Student: The target is a bacterial PemK/MazF family toxin from a type II toxin-antitoxin system: MPTHGALRRGDVVLVPLPFADLTGSKVRPAVVLSAGPQGPELIIAFITSVLTNRSLRGAEVEISRSDPEFLATGLKSDSLIRTDKLVTLSRTVVSRRLGVTGPATLAKLAAKLRVAFGL

The starting design is a 75-residue minibinder: SDEALIAEFLRLDPRARGALARRLARRHGVPPEVAARFLAIVYALEANGIELTEADERRVLRRALREYRRRRRRR

Structure prediction before any mutation:
């Protein structure tokens, strides 16, 4: 994929999986946490759909369809950002940018990163 | 400052970043891949406004090492 311009912290992107998930999808949404320490690398957190009504885990950030910031993300359903495992990948593998997270979501993300790493 | 740290990381060419990772790897007795992973995590945390103590840094490094060991045992 060619460059998508300057991808930044808070961008919501589609990234490939090494194999299809349970729904057969070969891509998954993710939020960009930062540009990595080497050239084209991004550091991201994966986003999953909320499939059942369950309690949030300590390292998850919810993005609800009812949130004022939801529409800007480009996501289609209630979703969770998983901050418990960070992934480094090349920005060249990003399929496309879906949208952006807003300031309230970014603040929650920072708080949950503290939780995820015991900080 | 966070801005200075971000600018430095963004300006380093791949070889300079590799040299930094190798130096950190020697200092901590870990593989270079673990040191590079550690730097990526620290960079992401700081980009999100999280200041790390030395104890926090050691915790992050240990996590990177655990992830590396888990991947090697996959096979």
């Amino acid at each position: 994929m060619p460059t998508h311009g300057a991808l930044r912290r808070g961008d919501v992107v589609l990234v490939p999986l090494p194999f299809a998930d349970l729904t057969g999808s070969k891509v998954r949404p993710a939020v960009v946490l930062s540009a990595g320490p080497q050239g084209p690398e991004l550091i991201i957190a994966f986003i999953t759909s909320v499939l059942t009504n369950r309690s949030l885990r300590g390292a998850e950030v919810e993005i609800s369809r009812s949130d004022p910031e939801f529409l800007a993300t480009g996501l289609k359903s209630d979703s969770l950002i998983r901050t418990d495992k960070l992934v480094t990948l090349s920005r060249t593998v990003v399929s496309r940018r879906l949208g952006v997270t807003g300031p309230a979501t970014l603040a929650k993300l920072a708080a949950k990163l503290r939780v995820a790493f015991g900080l | 400052s966070d801005e200075a740290l971000i600018a430095e990381f963004l300006r380093l060419d791949p070889r300079a970043r590799g040299a930094l990772a190798r130096r950190l790897a020697r200092r901590h007795g870990v593989p270079p891949e673990v040191a590079a992973r550690f730097l990526a995590i620290v960079y992401a945390l700081e980009a999100n406004g999280i200041e790390l103590t030395e104890a926090d840094e050691r915790r992050v490094l240990r996590r990177a090492l655990r992830e590396y060991r888990r991947r090697r045992r996959r096979r």

How does it sit?

Tutor: Nothing here is assayed; all structures and binding effects are model predictions. The binder's third helix lies across the target, with Ala44 against target Ile43 and Leu45 against target Leu113, Phe117 and Leu119. Binder Asn48 hydrogen-bonds to target Arg9 and the Leu33 backbone. The following loop and fourth helix meet the target's C-terminal end.

Student: For the first step, can I order leucine 10 to glycine and alanine 40 to aspartate without losing binding?

Tutor: Yes, predicted binding improves, making this the incumbent, our best design so far. In helix three, Asp40 hydrogen-bonds to target Thr88, which alanine only grazed. Gly10, in helix one, brushes target Gly36 and Gln38. The new bond plausibly helps, but neither mutation is isolated.

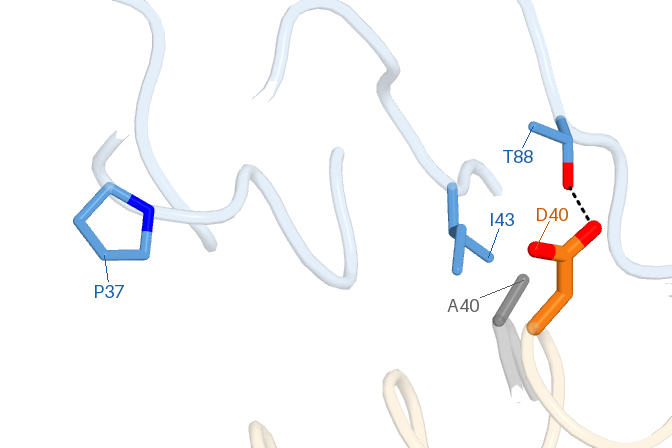
Alanine 40 to aspartate near target Pro37, Ile43 and Thr88, with the old side chain gray, the new orange and target residues blue. Each close-up shows one of several predicted models, with close polar atoms joined by dashes; some don't hold up in repeat predictions, and the text doesn't count them.

Student: Would isoleucine 41 to methionine and leucine 52 to isoleucine disrupt binding?

Tutor: No, modelled binding looks undisturbed, and the incumbent stays. Met41 rests on target Phe117 as isoleucine did, while loop residue Ile52 has a lighter hold on target Leu119. Both swaps preserve hydrophobic character.

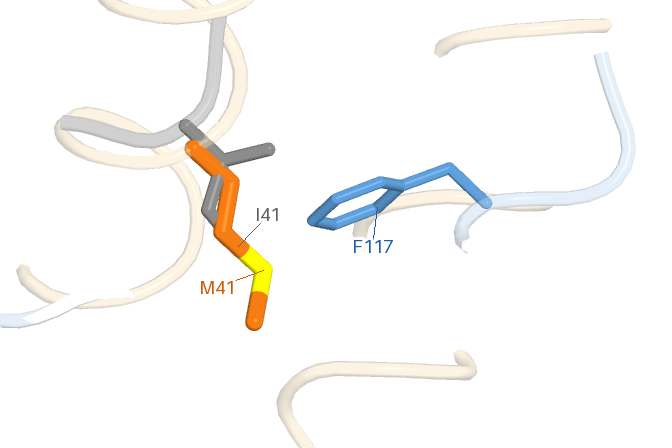
Isoleucine 41 to methionine beside target Phe117.

Student: Do arginine 17 to lysine, isoleucine 41 to tyrosine and arginine 63 to histidine give the target a stronger partner?

Tutor: Yes, a stronger one by prediction, and all three carry forward. Lys17 in helix two keeps a salt bridge to target Glu41. Tyr41 spans target Leu86 as well as Phe117. His63 in helix four gives up bonds to the target's Asp84 and Ala116 backbone but stays against Phe117. Broader hydrophobic coverage may explain the gain.

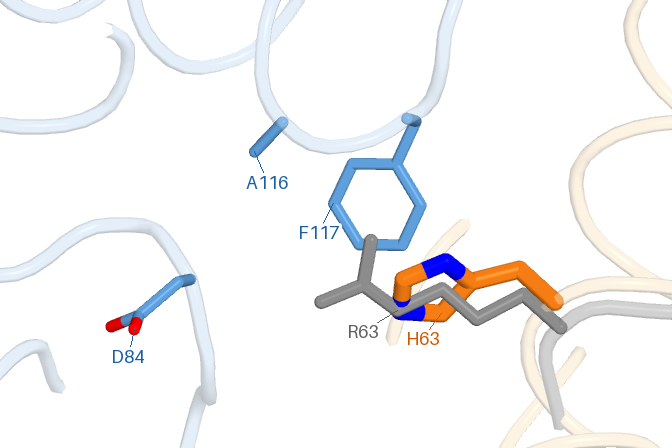
Arginine 63 to histidine near target Asp84, Ala116 and Phe117.

Student: Is it safe to order alanine 47 to serine with glutamate 67 to alanine?

Tutor: No, binding likely drops. Ser47 in helix three gains a hydrogen bond to target Ser34, but position 67 loses its slight touch on target Lys85, and binder Arg37 loses its bond to the target's Leu86 backbone. Those losses may outweigh the gain.

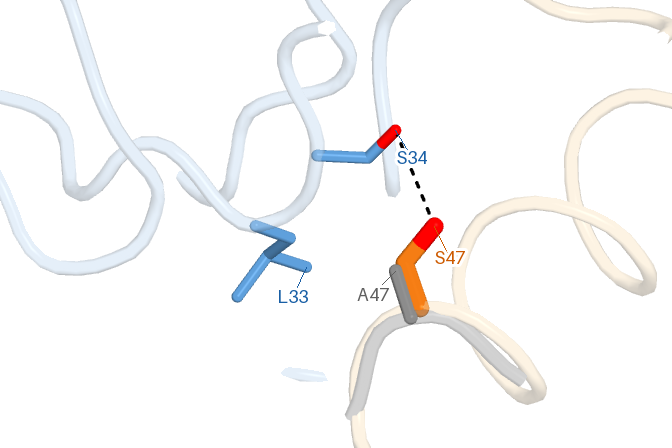
Alanine 47 to serine beside target Leu33 and Ser34.

Student: Would tyrosine 41 to tryptophan and alanine 44 to glycine disrupt binding?

Tutor: Yes, severely, in the model. Trp41 keeps tyrosine's contacts and bonds to the target's Leu86 backbone, while binder Arg37 loses that bond. Gly44 only skims target Ile43. Glycine removes a packing methyl and destabilizes helices, though tryptophan's bulk could also matter.

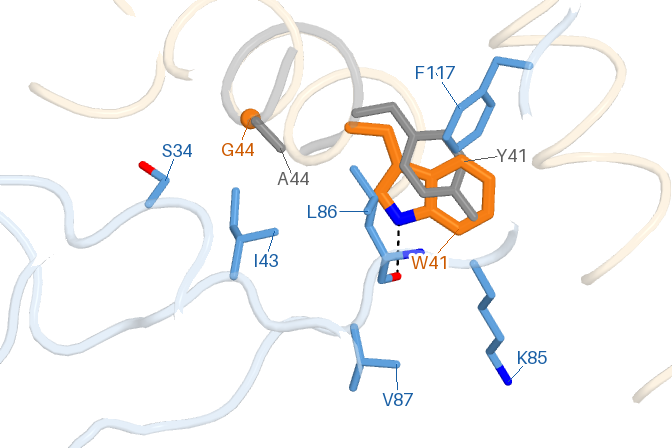
Tyrosine 41 to tryptophan and alanine 44 to glycine near target Ile43, Leu86 and Phe117.

Student: Do leucine 12 to proline, alanine 44 to glycine and leucine 52 to phenylalanine make a stronger partner?

Tutor: No, a far weaker one is predicted, with no reliable placement on the target. Loop residues 12 and 52 had little or no contact, whereas Ala44 sat on target Ile43. Glycine is again a suspect, but is not isolated.

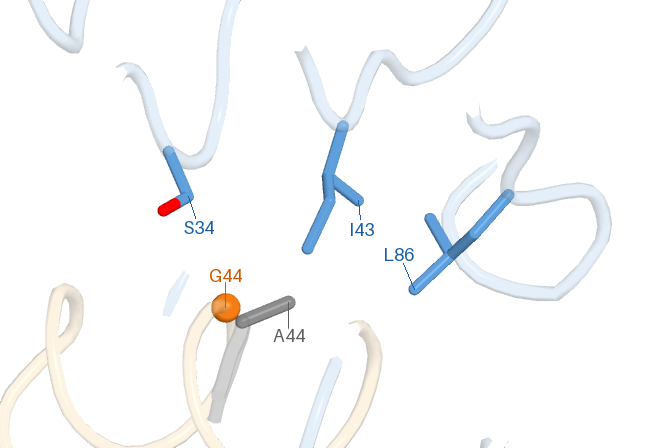
Alanine 44 to glycine near target Ser34, Ile43 and Leu86.

Student: Can I order glycine 10 to threonine and arginine 11 to lysine without losing binding?

Tutor: Yes, computed binding holds steady, so the incumbent remains. Thr10 loses a faint contact with target Gly39, and Lys11 brushes target Gln38 as arginine did. This edge seems tolerant.

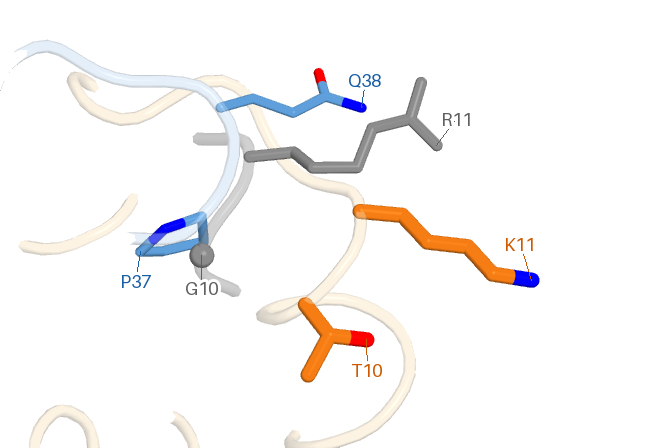
Glycine 10 to threonine and arginine 11 to lysine near target Pro37 and Gln38, with the old binder laid onto the new pose.

Student: Would isoleucine 50 to aspartate and leucine 52 to tyrosine disrupt binding?

Tutor: Yes, predicted binding falls sharply, and the pose becomes uncertain. Loop residue Ile50 lay against target Ala110 and Arg114. A short, charged aspartate probably replaces that packing poorly, and Tyr52 adds bulk near target Leu119.

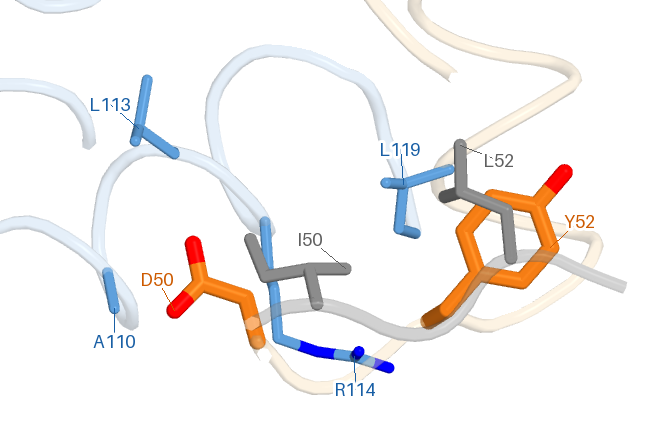
Isoleucine 50 to aspartate and leucine 52 to tyrosine near target Ala110, Arg114 and Leu119, overlaid on the earlier pose.

Student: Could you check whether proline 14 to leucine and aspartate 56 to glutamine make a stronger partner?

Tutor: No, the prediction is an equivalent one, and neither is kept. Leu14 in helix two reaches target Glu41 as well as Pro40. Gln56 in helix four meets target Leu119 as aspartate did.

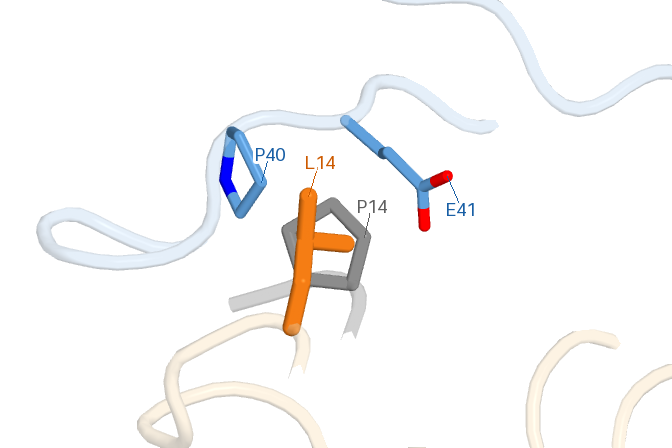
Proline 14 to leucine beside target Pro40 and Glu41.

Student: Can I safely order leucine 45 to threonine and aspartate 56 to asparagine?

Tutor: No, expect a large drop, with no dependable pose. Leu45 covered target Leu113, Phe117 and Leu119, and threonine is shorter and more polar. That seems likelier to matter than the modest change at 56.

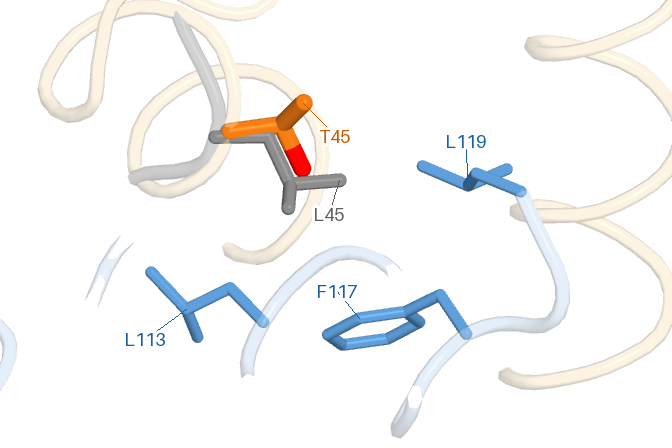
Leucine 45 to threonine near target Leu113, Phe117 and Leu119, overlaid on the earlier pose.

Student: Would alanine 44 to aspartate and leucine 45 to valine disrupt binding?

Tutor: Yes, badly; the model cannot place this binder with confidence. Aspartate would press a charge against target Ile43, while valine lacks leucine's reach. Either could be responsible.

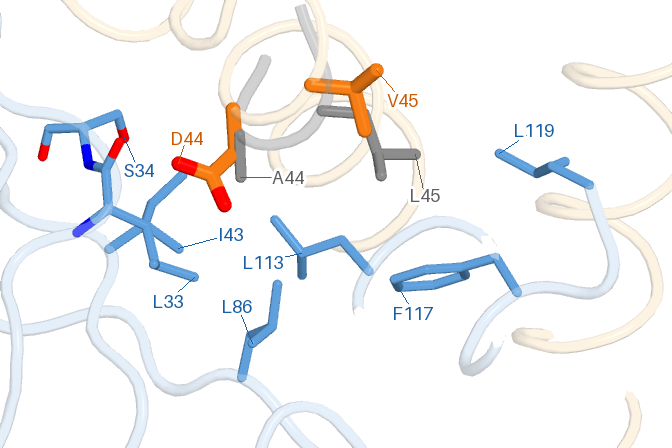
Alanine 44 to aspartate and leucine 45 to valine near target Ile43, Leu113, Phe117 and Leu119, overlaid on the earlier pose.

Student: Do alanine 47 to leucine, aspartate 56 to asparagine and arginine 71 to glutamate make a stronger partner?

Tutor: No, a much weaker one is predicted. Leu47 still meets target Ser34, Asn56 still meets target Leu119, and Glu71 removes a like-charge pairing with target Lys85. Binder Arg37 loses its backbone bond. Leucine may crowd the interface, but the contacts don't explain so large a fall.

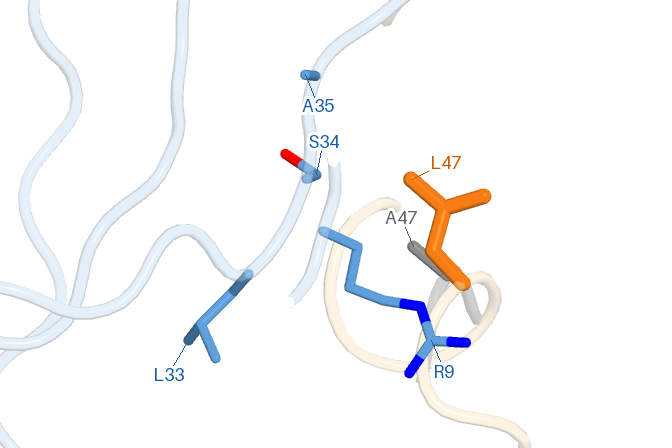
Alanine 47 to leucine near target Arg9, Leu33, Ser34 and Ala35.

Student: Can I order proline 14 to leucine and alanine 36 to tyrosine without losing binding?

Tutor: Yes, binding should improve, and this becomes the incumbent. Leu14 again covers target Pro40 and Glu41. Tyr36 in helix three hydrogen-bonds to that glutamate, where alanine made no lasting contact. Leu14 brought no gain alongside Gln56, so tyrosine may contribute more, though it is never tested alone.

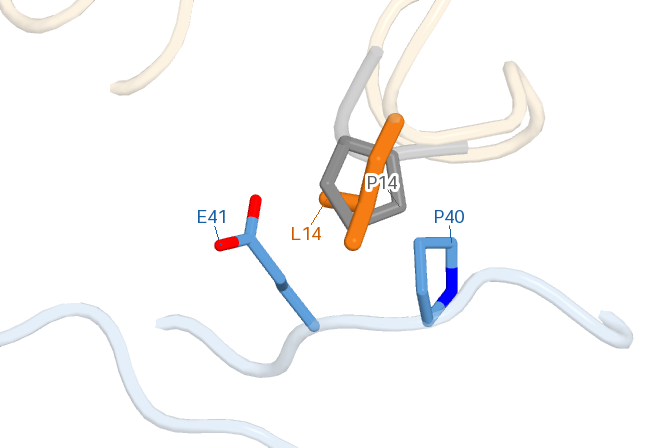
Proline 14 to leucine against target Pro40 and Glu41.

Student: Would aspartate 40, leucine 52 and aspartate 56, each to glutamate, disrupt binding?

Tutor: Yes, predicted binding drops steeply, leaving no trustworthy pose. Asp40 already sits near target Glu41, so a longer acid might increase repulsion and lose the bond to target Thr88. Glu52 adds charge near the target's hydrophobic Leu119, which Asp56 also touched.

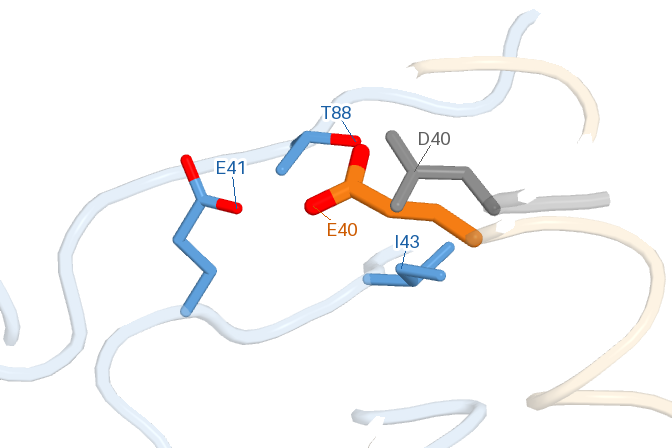
Aspartate 40 to glutamate near target Glu41, Ile43 and Thr88, overlaid on the earlier pose.

Student: Do leucine 45 to tyrosine, leucine 52 to asparagine and arginine 59 to glutamate make a stronger partner?

Tutor: No, a far weaker one in the model, without a settled pose. All three original residues touched target Leu119. Tyrosine may be too large for leucine's place, and the other mutations remove nonpolar surface.

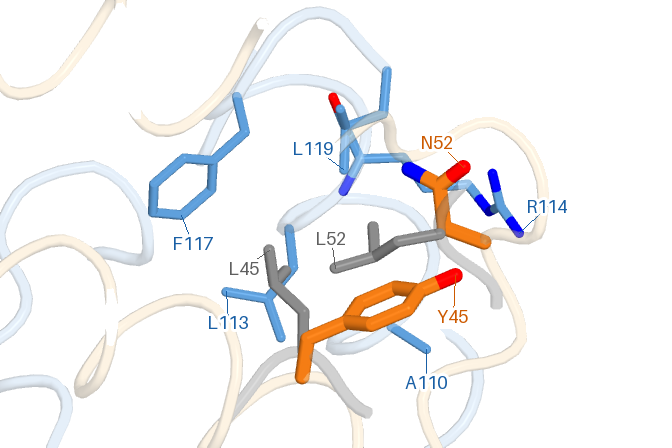
Leucine 45 to tyrosine and leucine 52 to asparagine near target Leu113, Phe117 and Leu119, overlaid on the earlier pose.

Student: Is it safe to order leucine 12 to tyrosine with arginine 72 to leucine?

Tutor: No, binding likely declines. Position 12 loses a light touch on target Pro40, and 72, in helix four, makes no steady contact either way. Binder Arg11 leaves target Pro37 and Tyr36 loses its hydrogen bond, suggesting an indirect effect.

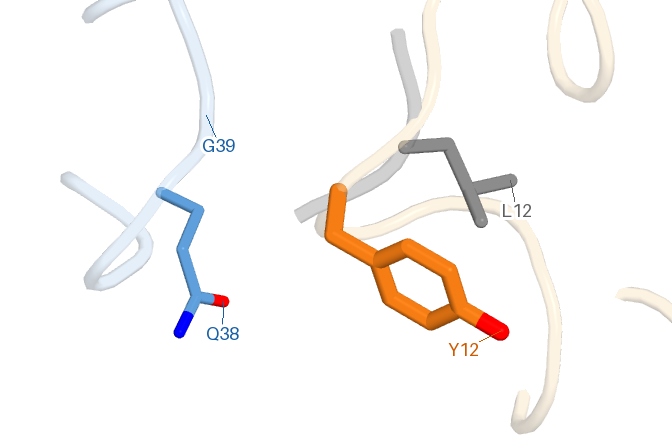
Leucine 12 to tyrosine near target Gln38 and Gly39.

Student: Would aspartate 13 to threonine, arginine 37 to tyrosine and asparagine 48 to glutamate disrupt binding?

Tutor: Yes, heavily by prediction, with the placement in doubt. Asp13 only grazed target Pro40, but Arg37 bonded to target Leu86 and Thr88, and Asn48 to target Arg9 and Leu33. Tyrosine cannot reproduce arginine's multiple hydrogen-bond donors, and glutamate lacks asparagine's, so two anchors are probably compromised.

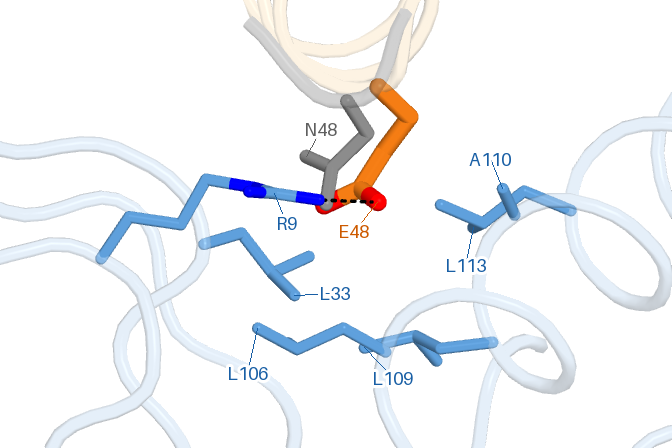
Asparagine 48 to glutamate near target Arg9, Leu33 and Leu113.

Student: Do tyrosine 36 to tryptophan, aspartate 40 to isoleucine and tyrosine 43 to tryptophan make a stronger partner?

Tutor: No, a weaker one is expected. Trp43 broadens its contacts and bonds to target Ser34, but Trp36 loses target Glu41, and both Ile40 and Arg37 lose target Thr88. Extra packing apparently fails to replace those hydrogen bonds.

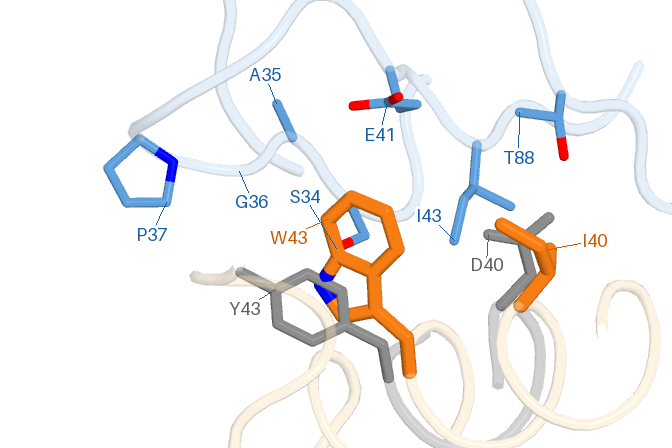
Tyrosine 43 to tryptophan and aspartate 40 to isoleucine near target Ser34, Glu41, Ile43 and Thr88.

Student: Can I order alanine 47 to serine and arginine 71 to alanine without losing binding?

Tutor: Yes, binding should hold steady, and the incumbent stays. Ser47 again bonds to target Ser34, and position 71 has no stable contact either way. This hints that Ala67 caused the earlier drop, although the background differs.

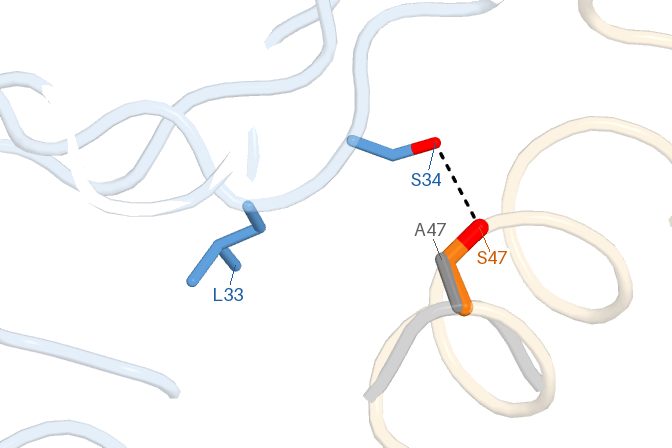
Alanine 47 to serine near target Leu33 and Ser34.

Student: Which design is best overall?

Tutor: The one carrying Gly10, Leu14, Lys17, Tyr36, Asp40, Tyr41 and His63: SDEALIAEFGRLDLRAKGALARRLARRHGVPPEVAYRFLDYVYALEANGIELTEADERRVLRHALREYRRRRRRR

It is predicted to bind far better than the start, with a confidently modelled interface.

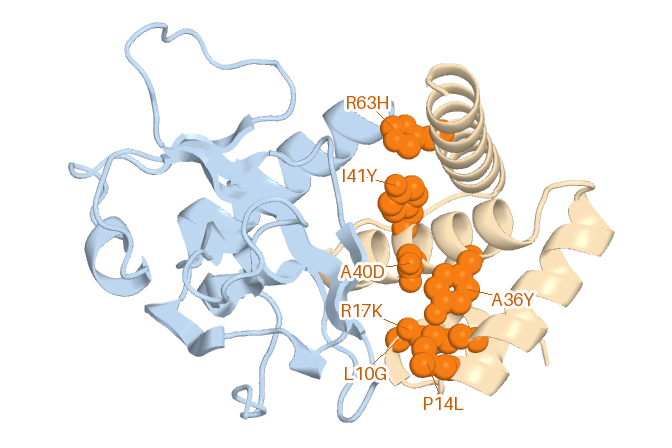
The final complex, with the target pale blue, the binder pale orange and side chains differing from the start as orange spheres.

Student: What does this target want from a binder?

Tutor: The predictions favor a fitted hydrophobic center: binder Ala44 on target Ile43, Leu45 on Phe117 and Leu119, Tyr41 across Leu86 and Phe117, and Ile50 on Ala110 and Arg114. Binder Val60 and His63 add cover for Phe117.

Around it, they favor polar anchors: binder Asn48 for target Arg9 and Leu33, Arg37 for the Leu86 backbone and Thr88, Asp40 for Thr88, and Lys17 and Tyr36 for Glu41.

They argue against glycine or charge at binder position 44, resizing Leu45, bulk at 47, new acids in the 50–52 loop, and trading hydrogen bonds for bulk. Because the mutations come in groups, each single-position preference remains an inference.